# Substitutions in a minibinder against a DUF3168 domain-containing protein

The target is a DUF3168 domain-containing protein.

Target sequence: MKSLTNELQYKIVQILRNDKDVQSFVDKRIFDQVPEDASFPYISIGSFDITTTPYDCFEIEDVSIQIDVWSRSVGFVEMREISHAVRHCLHNKDFELPNNAAILFIHQISRELRDPDGLTSHAALTFNAVVQIR

Starting binder sequence: SEEIREAIRFFRRELRRYEEEGDRESFRRALLDLLSDDDLSERQFGFLKKLFFKFFWPEAEPLLREGYSPREVVERLRERASR

Modelled complex:
Amino acid sequence: MKSLTNELQYKIVQILRNDKDVQSFVDKRIFDQVPEDASFPYISIGSFDITTTPYDCFEIEDVSIQIDVWSRSVGFVEMREISHAVRHCLHNKDFELPNNAAILFIHQISRELRDPDGLTSHAALTFNAVVQIR
Amino acid sequence: SEEIREAIRFFRRELRRYEEEGDRESFRRALLDLLSDDDLSERQFGFLKKLFFKFFWPEAEPLLREGYSPREVVERLRERASR
């Protein structure tokens, strides 16, 4: 058995690393676990949450995914440009998942934050994957 | 399955149109009309209604909480849109 969340993460990272706009900002700095010495800017893949709703049938999985953008450039411009690139290459795009999955992957909400240190800008991008298993 | 992929392709076209044109009511109407189509399979309905409820949750949630079925919710919301 293969984990849906592991397959989604692998595919998301693959798309992000192959996108030229994303590469131009973060190179290959897309992390599941952020190294202590990570250079800015970078992207981290946050938690995956599977939600069951009333009236779900037909083996549908509703997955919420957070992708985080981290920047230390002055102001929010770099963070916003990276966030735009991430949304553009993932939102409402045709995803190929192994064998048995049909998927719609959409951006739901972005939240912009400044860390207490006053130096780090952070965007929390929430995406939703609705996946039909079979 | 191919029938679910067809439903996804329809939804993606309508979402793209909505994002380009900004016409939320046309998007809402297109989805409600599709959900009311007699030729829609139960599997297609199940998938598409979940997507519709995500985009129009404030309208759908009160009716679902009252115990209306997803099909009854779609019917009620479609009747409102015809006004």

All structures here are computed, and every effect on binding is a prediction drawn from them, not a measurement.

## Helix 1 and the interface rim

The first trial, I4M/E42F, is predicted to bind far worse than the starting design. Binder Ile4, on helix 1, rests against target Ala102 and Gln132, while Glu42 on helix 3 only grazes target Phe58. The variant cannot be placed reliably on the target, so its contacts are unknown and neither substitution can be singled out.

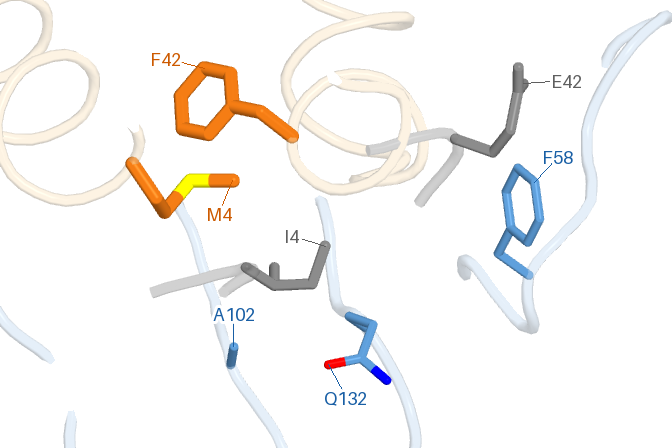
I4M/E42F laid onto the earlier design's pose near target Phe58, Ala102 and Gln132, with old side chains gray, new ones orange and target residues blue. Each close-up shows one of several predicted models, with close polar atoms joined by dashes; the description keeps to bonds found in a majority of the models.

With I4T/P70I, predicted affinity falls sharply. Threonine keeps the branching of binder Ile4 but is smaller and more polar, and Pro70 on helix 5 originally just brushes target Tyr55. Again no dependable pose emerges. Isoleucine may suit the surface at target Ala102, although both of its replacements come with a second change.

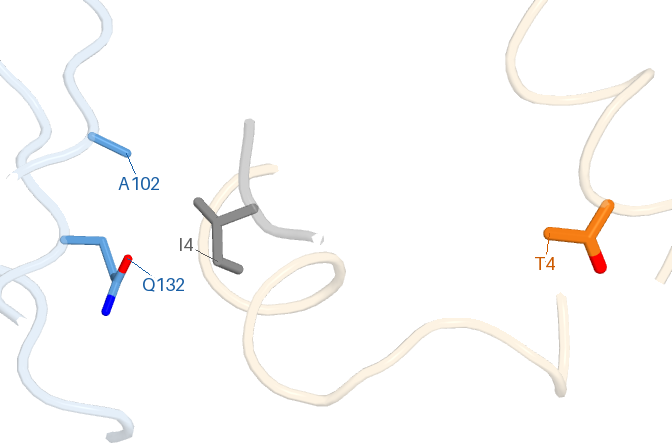
I4T laid onto the earlier design's pose, beside target Ala102 and Gln132.

R12K/P70Y underperforms badly in silico. Binder Arg12, on helix 1, forms a salt bridge with target Asp94, hydrogen-bonds to Asn92 and lies against Lys93 and Leu104. Lysine keeps the charge but lacks the flat guanidinium group and its spread of hydrogen-bond donors. That could matter, but the pose is uncertain, and the bulky tyrosine at binder position 70 could also be responsible.

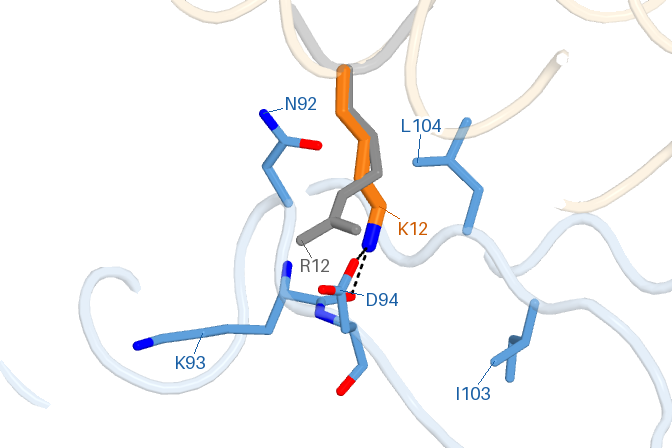
R12K with target Asn92, Lys93, Asp94 and Leu104.

The charge swap R16E/E19R is predicted to be strongly deleterious. Farther along helix 1, Arg16 scarcely reaches target Asn92, whereas Glu19 hydrogen-bonds to target His91. Net charge is preserved, so the placement of the charges probably matters, though the variant has no settled pose to inspect.

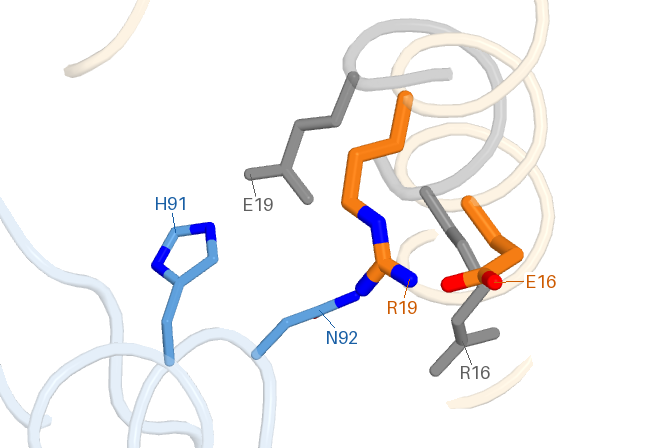
R16E/E19R beside target His91 and Asn92.

R12H/L15W is also predicted to bind much worse. Histidine is shorter than arginine and mostly neutral, making it a poor salt-bridge partner for target Asp94. Tryptophan adds considerable bulk where binder Leu15 meets target Asn92. Either could explain why this variant finds no convincing orientation.

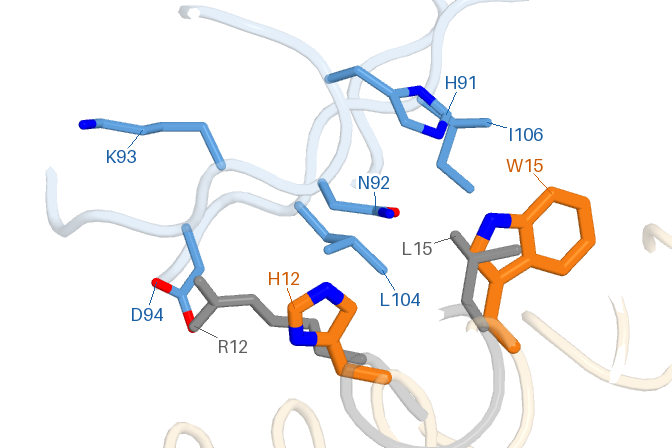
R12H/L15W among target His91, Asn92, Asp94, Leu104 and Ile106.

Predicted affinity drops steeply for R12H/K54S. On helix 3, binder Lys54 pairs with target Asp62, hydrogen-bonds to Asn128 and leans on Val130. The trial thus strips a salt-bridging side chain from both helix 1 and helix 3, a plausible reason why no reliable complex results. The starting sequence remains the working design.

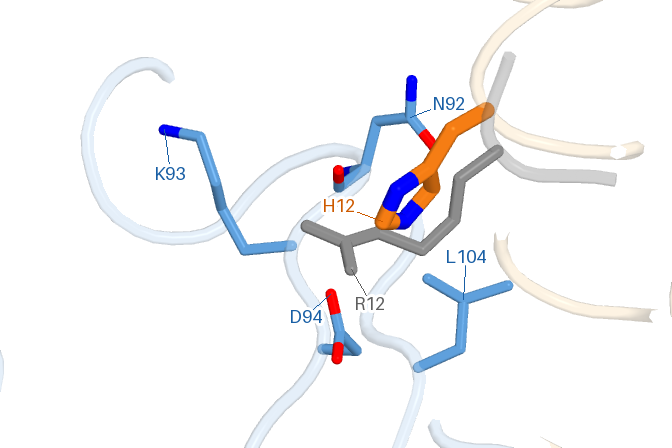
R12H facing target Asn92, Lys93, Asp94 and Leu104.

## Helix 3 beside target Tyr55 and Asp62

K49A/K50H is predicted to bind far better and becomes the working design. Binder Lys49 hydrogen-bonds to the backbone of target Tyr55, while its replacement makes no lasting contact. Binder Lys50 forms salt bridges with target Asp56 and Asp62 and a hydrogen bond to Thr53. His50 instead hydrogen-bonds to target Tyr55 and Asp62, keeping the packing against Ile60 and Val130.

Elsewhere, binder Arg43 leaves target Phe58 and gains a salt bridge to Glu59. A compact polar ring may suit the partly hydrophobic site at position 50 because it is cheaper to bury than a charged lysine, but the gain belongs to the pair of substitutions.

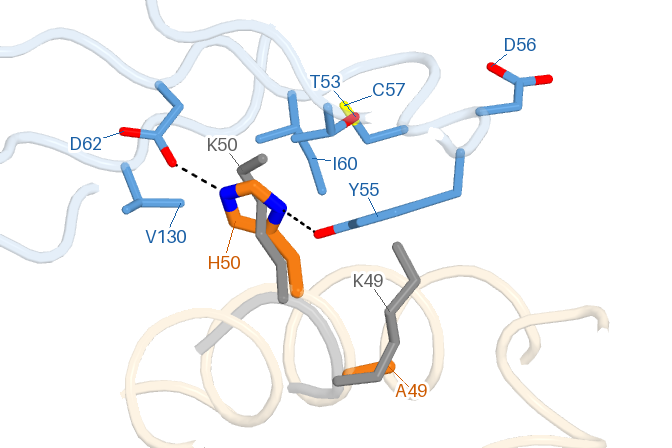
K49A/K50H with target Thr53, Tyr55, Asp56, Ile60, Asp62 and Val130.

Against this new working design, S1N/H50I underperforms by a wide margin in silico. Binder Ile50 touches target Thr53, Tyr55 and Ile60 but cannot supply histidine's hydrogen bonds. At the binder's N terminus, the backbone of Ser1 bonds to target Asn100 and Gln132, which Asn1 only skims. Losing polar contacts at either site could account for the result.

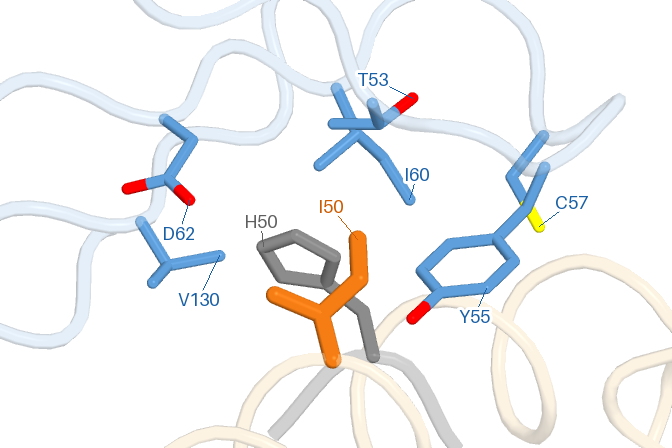
H50I among target Thr53, Tyr55, Ile60, Asp62 and Val130.

## The strand surface around target Leu104 and Val130

E19A/L51F is predicted to be highly deleterious. Alanine removes the group that bonds to target His91, and phenylalanine enlarges binder Leu51, which sits against target Leu104 and Val130 in the middle of the interface. A rigid ring may crowd that spot, but the modelled placement is too uncertain to show it.

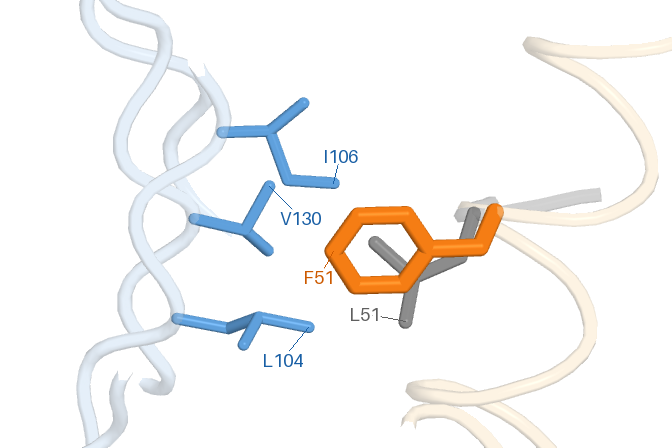
L51F against target Leu104, Ile106 and Val130.

For L15Q/F55W, predicted affinity falls a long way. Binder Gln15 trades leucine's packing against target Asn92 for a hydrogen bond. On helix 3, Phe55 touches target Ile106, yet the larger tryptophan finds no stable partner. Helix 1 contacts also shift: Arg5 gains salt bridges to target Asp94 and Glu96, while binder Ile8 loses target Ala102 and Ile103. The added polar contacts apparently do not repay the lost packing.

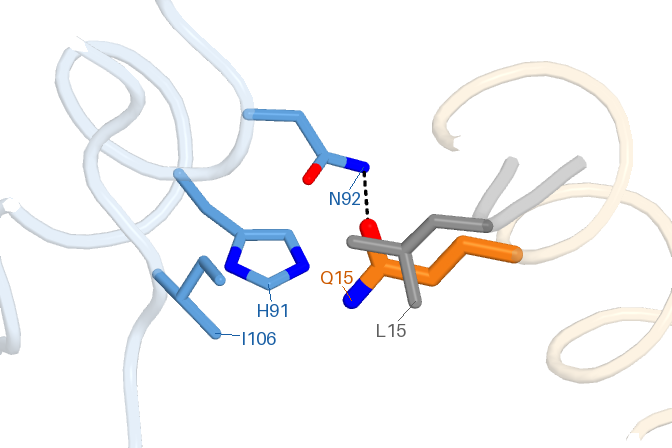
L15Q near target His91, Asn92 and Ile106.

I8M/F47Y outperforms the working design in silico and is carried forward along with K49A/K50H. Binder Phe47, on helix 3, lies against target Ile60, Val130 and Gln132. Tyrosine keeps these contacts, adds target Ala102 and Val131, and hydrogen-bonds to the backbone of Leu104 and Val130. On helix 1, Met8 contacts target Leu104 in place of Ala102 and Ile103.

Binder Phe55 now meets target Leu104 too, while binder His50 loses touch with target Val130. A hydroxyl that satisfies strand backbone groups without sacrificing ring packing is an attractive explanation, although this trial does not separate it from the methionine.

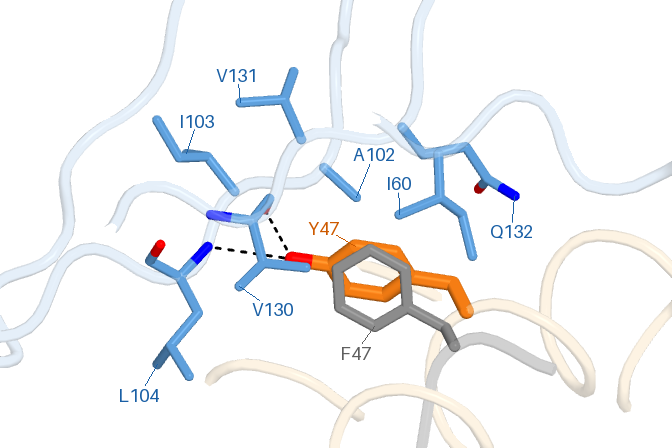
F47Y with target Ile60, Ala102, Leu104, Val130, Val131 and Gln132.

## Along helix 3 and across to helix 1

R43Y/H50A is predicted to bind worse than the updated working design. Binder Arg43 forms a salt bridge with target Glu59 and bonds to the backbone of Ile133. Tyrosine loses both, retaining the contacts with target Gln132. Binder Ala50 still reaches target Ile60 but gives up histidine's packing against Thr53 and Tyr55 and its bond to Asp62. As with isoleucine, a nonpolar residue at position 50 seems to leave that aspartate short of a partner.

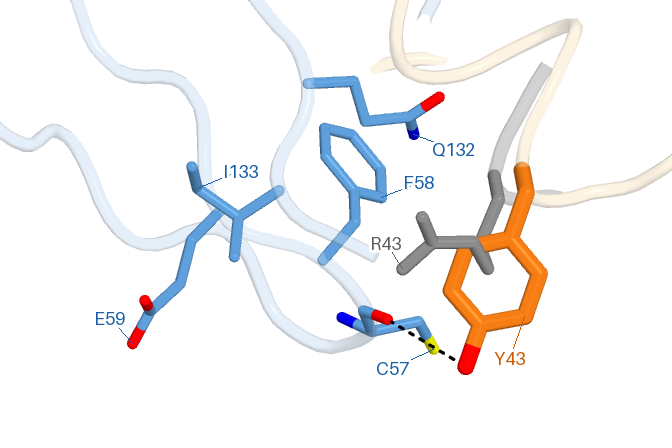
R43Y beside target Phe58, Glu59, Gln132 and Ile133.

Predicted affinity falls with R16Q/F55M. Binder position 16 stays at the fringe of target Asn92 with either side chain, whereas Met55 fails to hold phenylalanine's contact with target Leu104. This points tentatively to the loss of the ring, since a flexible chain may settle less readily on this surface.

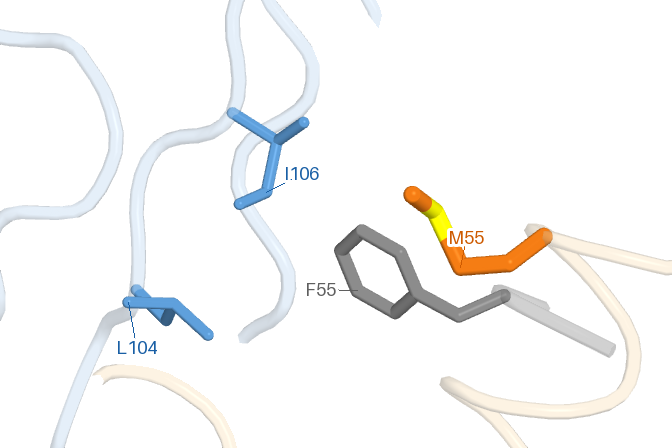
F55M near target Leu104 and Ile106.

L51V/K54L likewise underperforms in silico. The shorter binder Val51 keeps target Leu104 but no longer reaches Val130. Binder Leu54 forfeits lysine's salt bridge to target Asp62 and hydrogen bond to Asn128, making only glancing contact. Lysine probably fits because it offers both an aliphatic stem for target Val130 and a charged tip for the polar residues nearby.

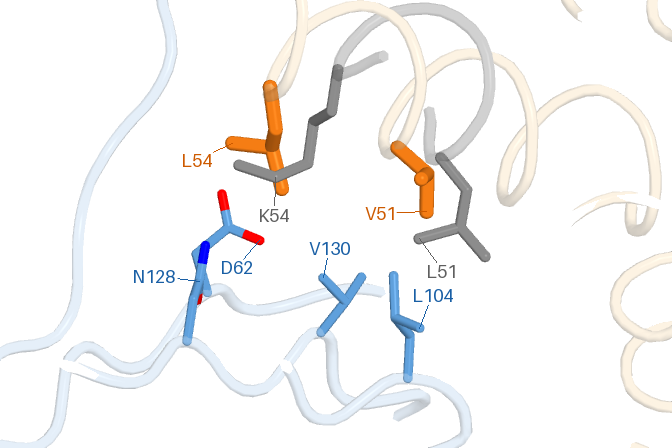
L51V/K54L with target Asp62, Leu104, Asn128 and Val130.

F53V/F55A is predicted to be severely deleterious. Binder Phe53 rests on target Tyr55 and binder Phe55 on target Leu104, and neither smaller replacement maintains a contact. The salt bridge from binder Arg43 to target Glu59 also disappears. These rings may brace helix 3, and could contribute to the binder's own fold as well.

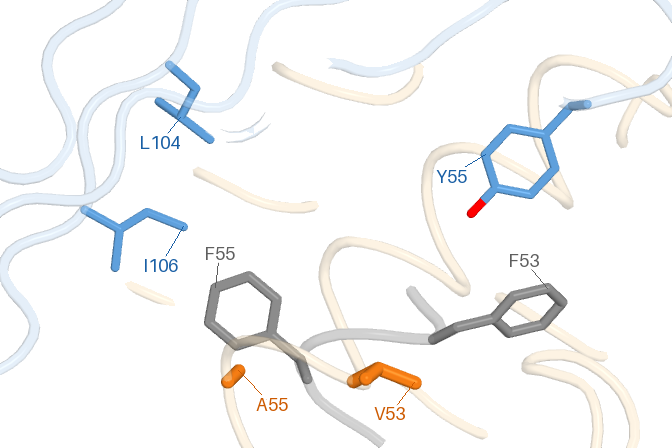
F53V/F55A with target Tyr55, Leu104 and Ile106.

M8F/F53Y brings a large fall in predicted affinity. Binder Phe8 contacts target Ile103 rather than Leu104, and binder Tyr53, despite differing only by a hydroxyl, loses its hold on target Tyr55. The unchanged binder Tyr47 also loses target Ala102 and its bond to the Leu104 backbone, suggesting that the substitutions disturb the center of the interface.

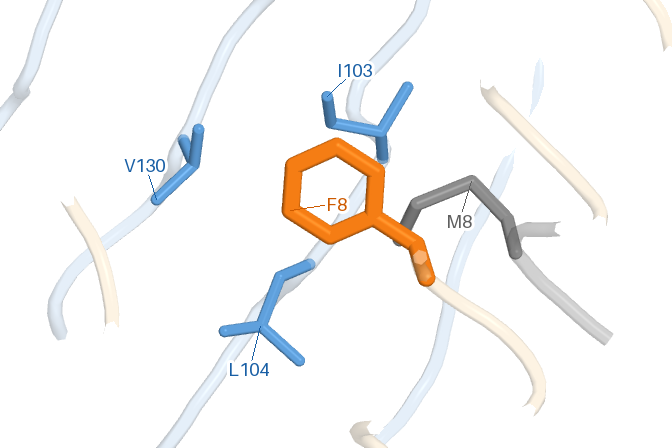
M8F beside target Ile103, Leu104 and Val130.

R16K/F55A is predicted to bind far worse. Binder Lys16 is as marginal to target Asn92 as arginine, while Ala55 loses target Leu104, and binder Arg43 again parts from target Glu59. With Phe53 intact and the other substitution conservative, truncating binder Phe55 is the likelier cause, though it is never tested alone.

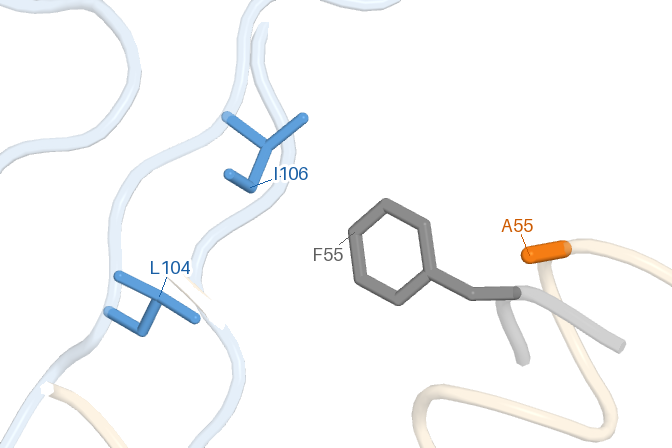
F55A near target Leu104 and Ile106.

## The interface as a whole

The best design carries I8M/F47Y/K49A/K50H and is predicted to bind far better than the start, with a confidently modelled interface.

Final binder sequence: SEEIREAMRFFRRELRRYEEEGDRESFRRALLDLLSDDDLSERQFGYLAHLFFKFFWPEAEPLLREGYSPREVVERLRERASR

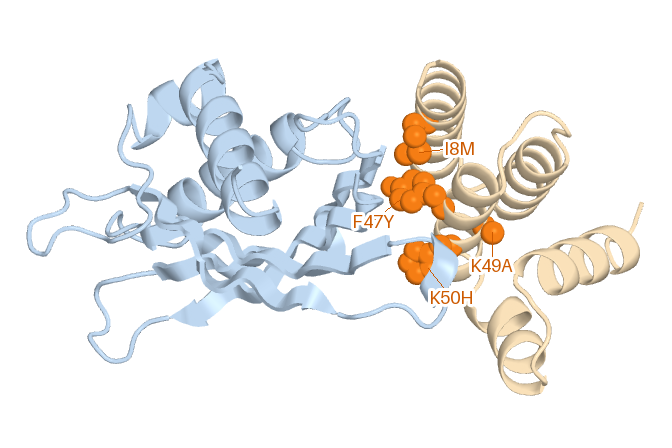
The whole final complex, with the target pale blue, the binder pale orange and the side chains that differ from the start as orange spheres.

The predictions favor a binder that covers the hydrophobic surface of target Ile60, Leu104 and Val130 while satisfying the polar groups around it. On helix 3, that means Tyr47 for ring packing and backbone hydrogen bonds, a compact polar His50 beside target Asp62, and a medium-sized aliphatic Leu51. Phenylalanines at binder positions 53 and 55 cover target Tyr55 and Leu104, respectively, while position 49 can be small. On helix 1, Met8 and Phe11 add packing against target Leu104, and Leu15 against target Asn92.

Around this center, the models favor long charged side chains with specific partners: binder Arg12 with target Asp94, Arg43 with target Glu59, Lys54 with target Asp62, and Glu19 with target His91. They disfavor variants that remove these partners, make binder position 50 nonpolar, replace Ile4, Phe53 or Phe55, or put aromatic bulk at positions 8, 15 or 51. Because every trial changes a pair of residues, each single-position preference remains an inference.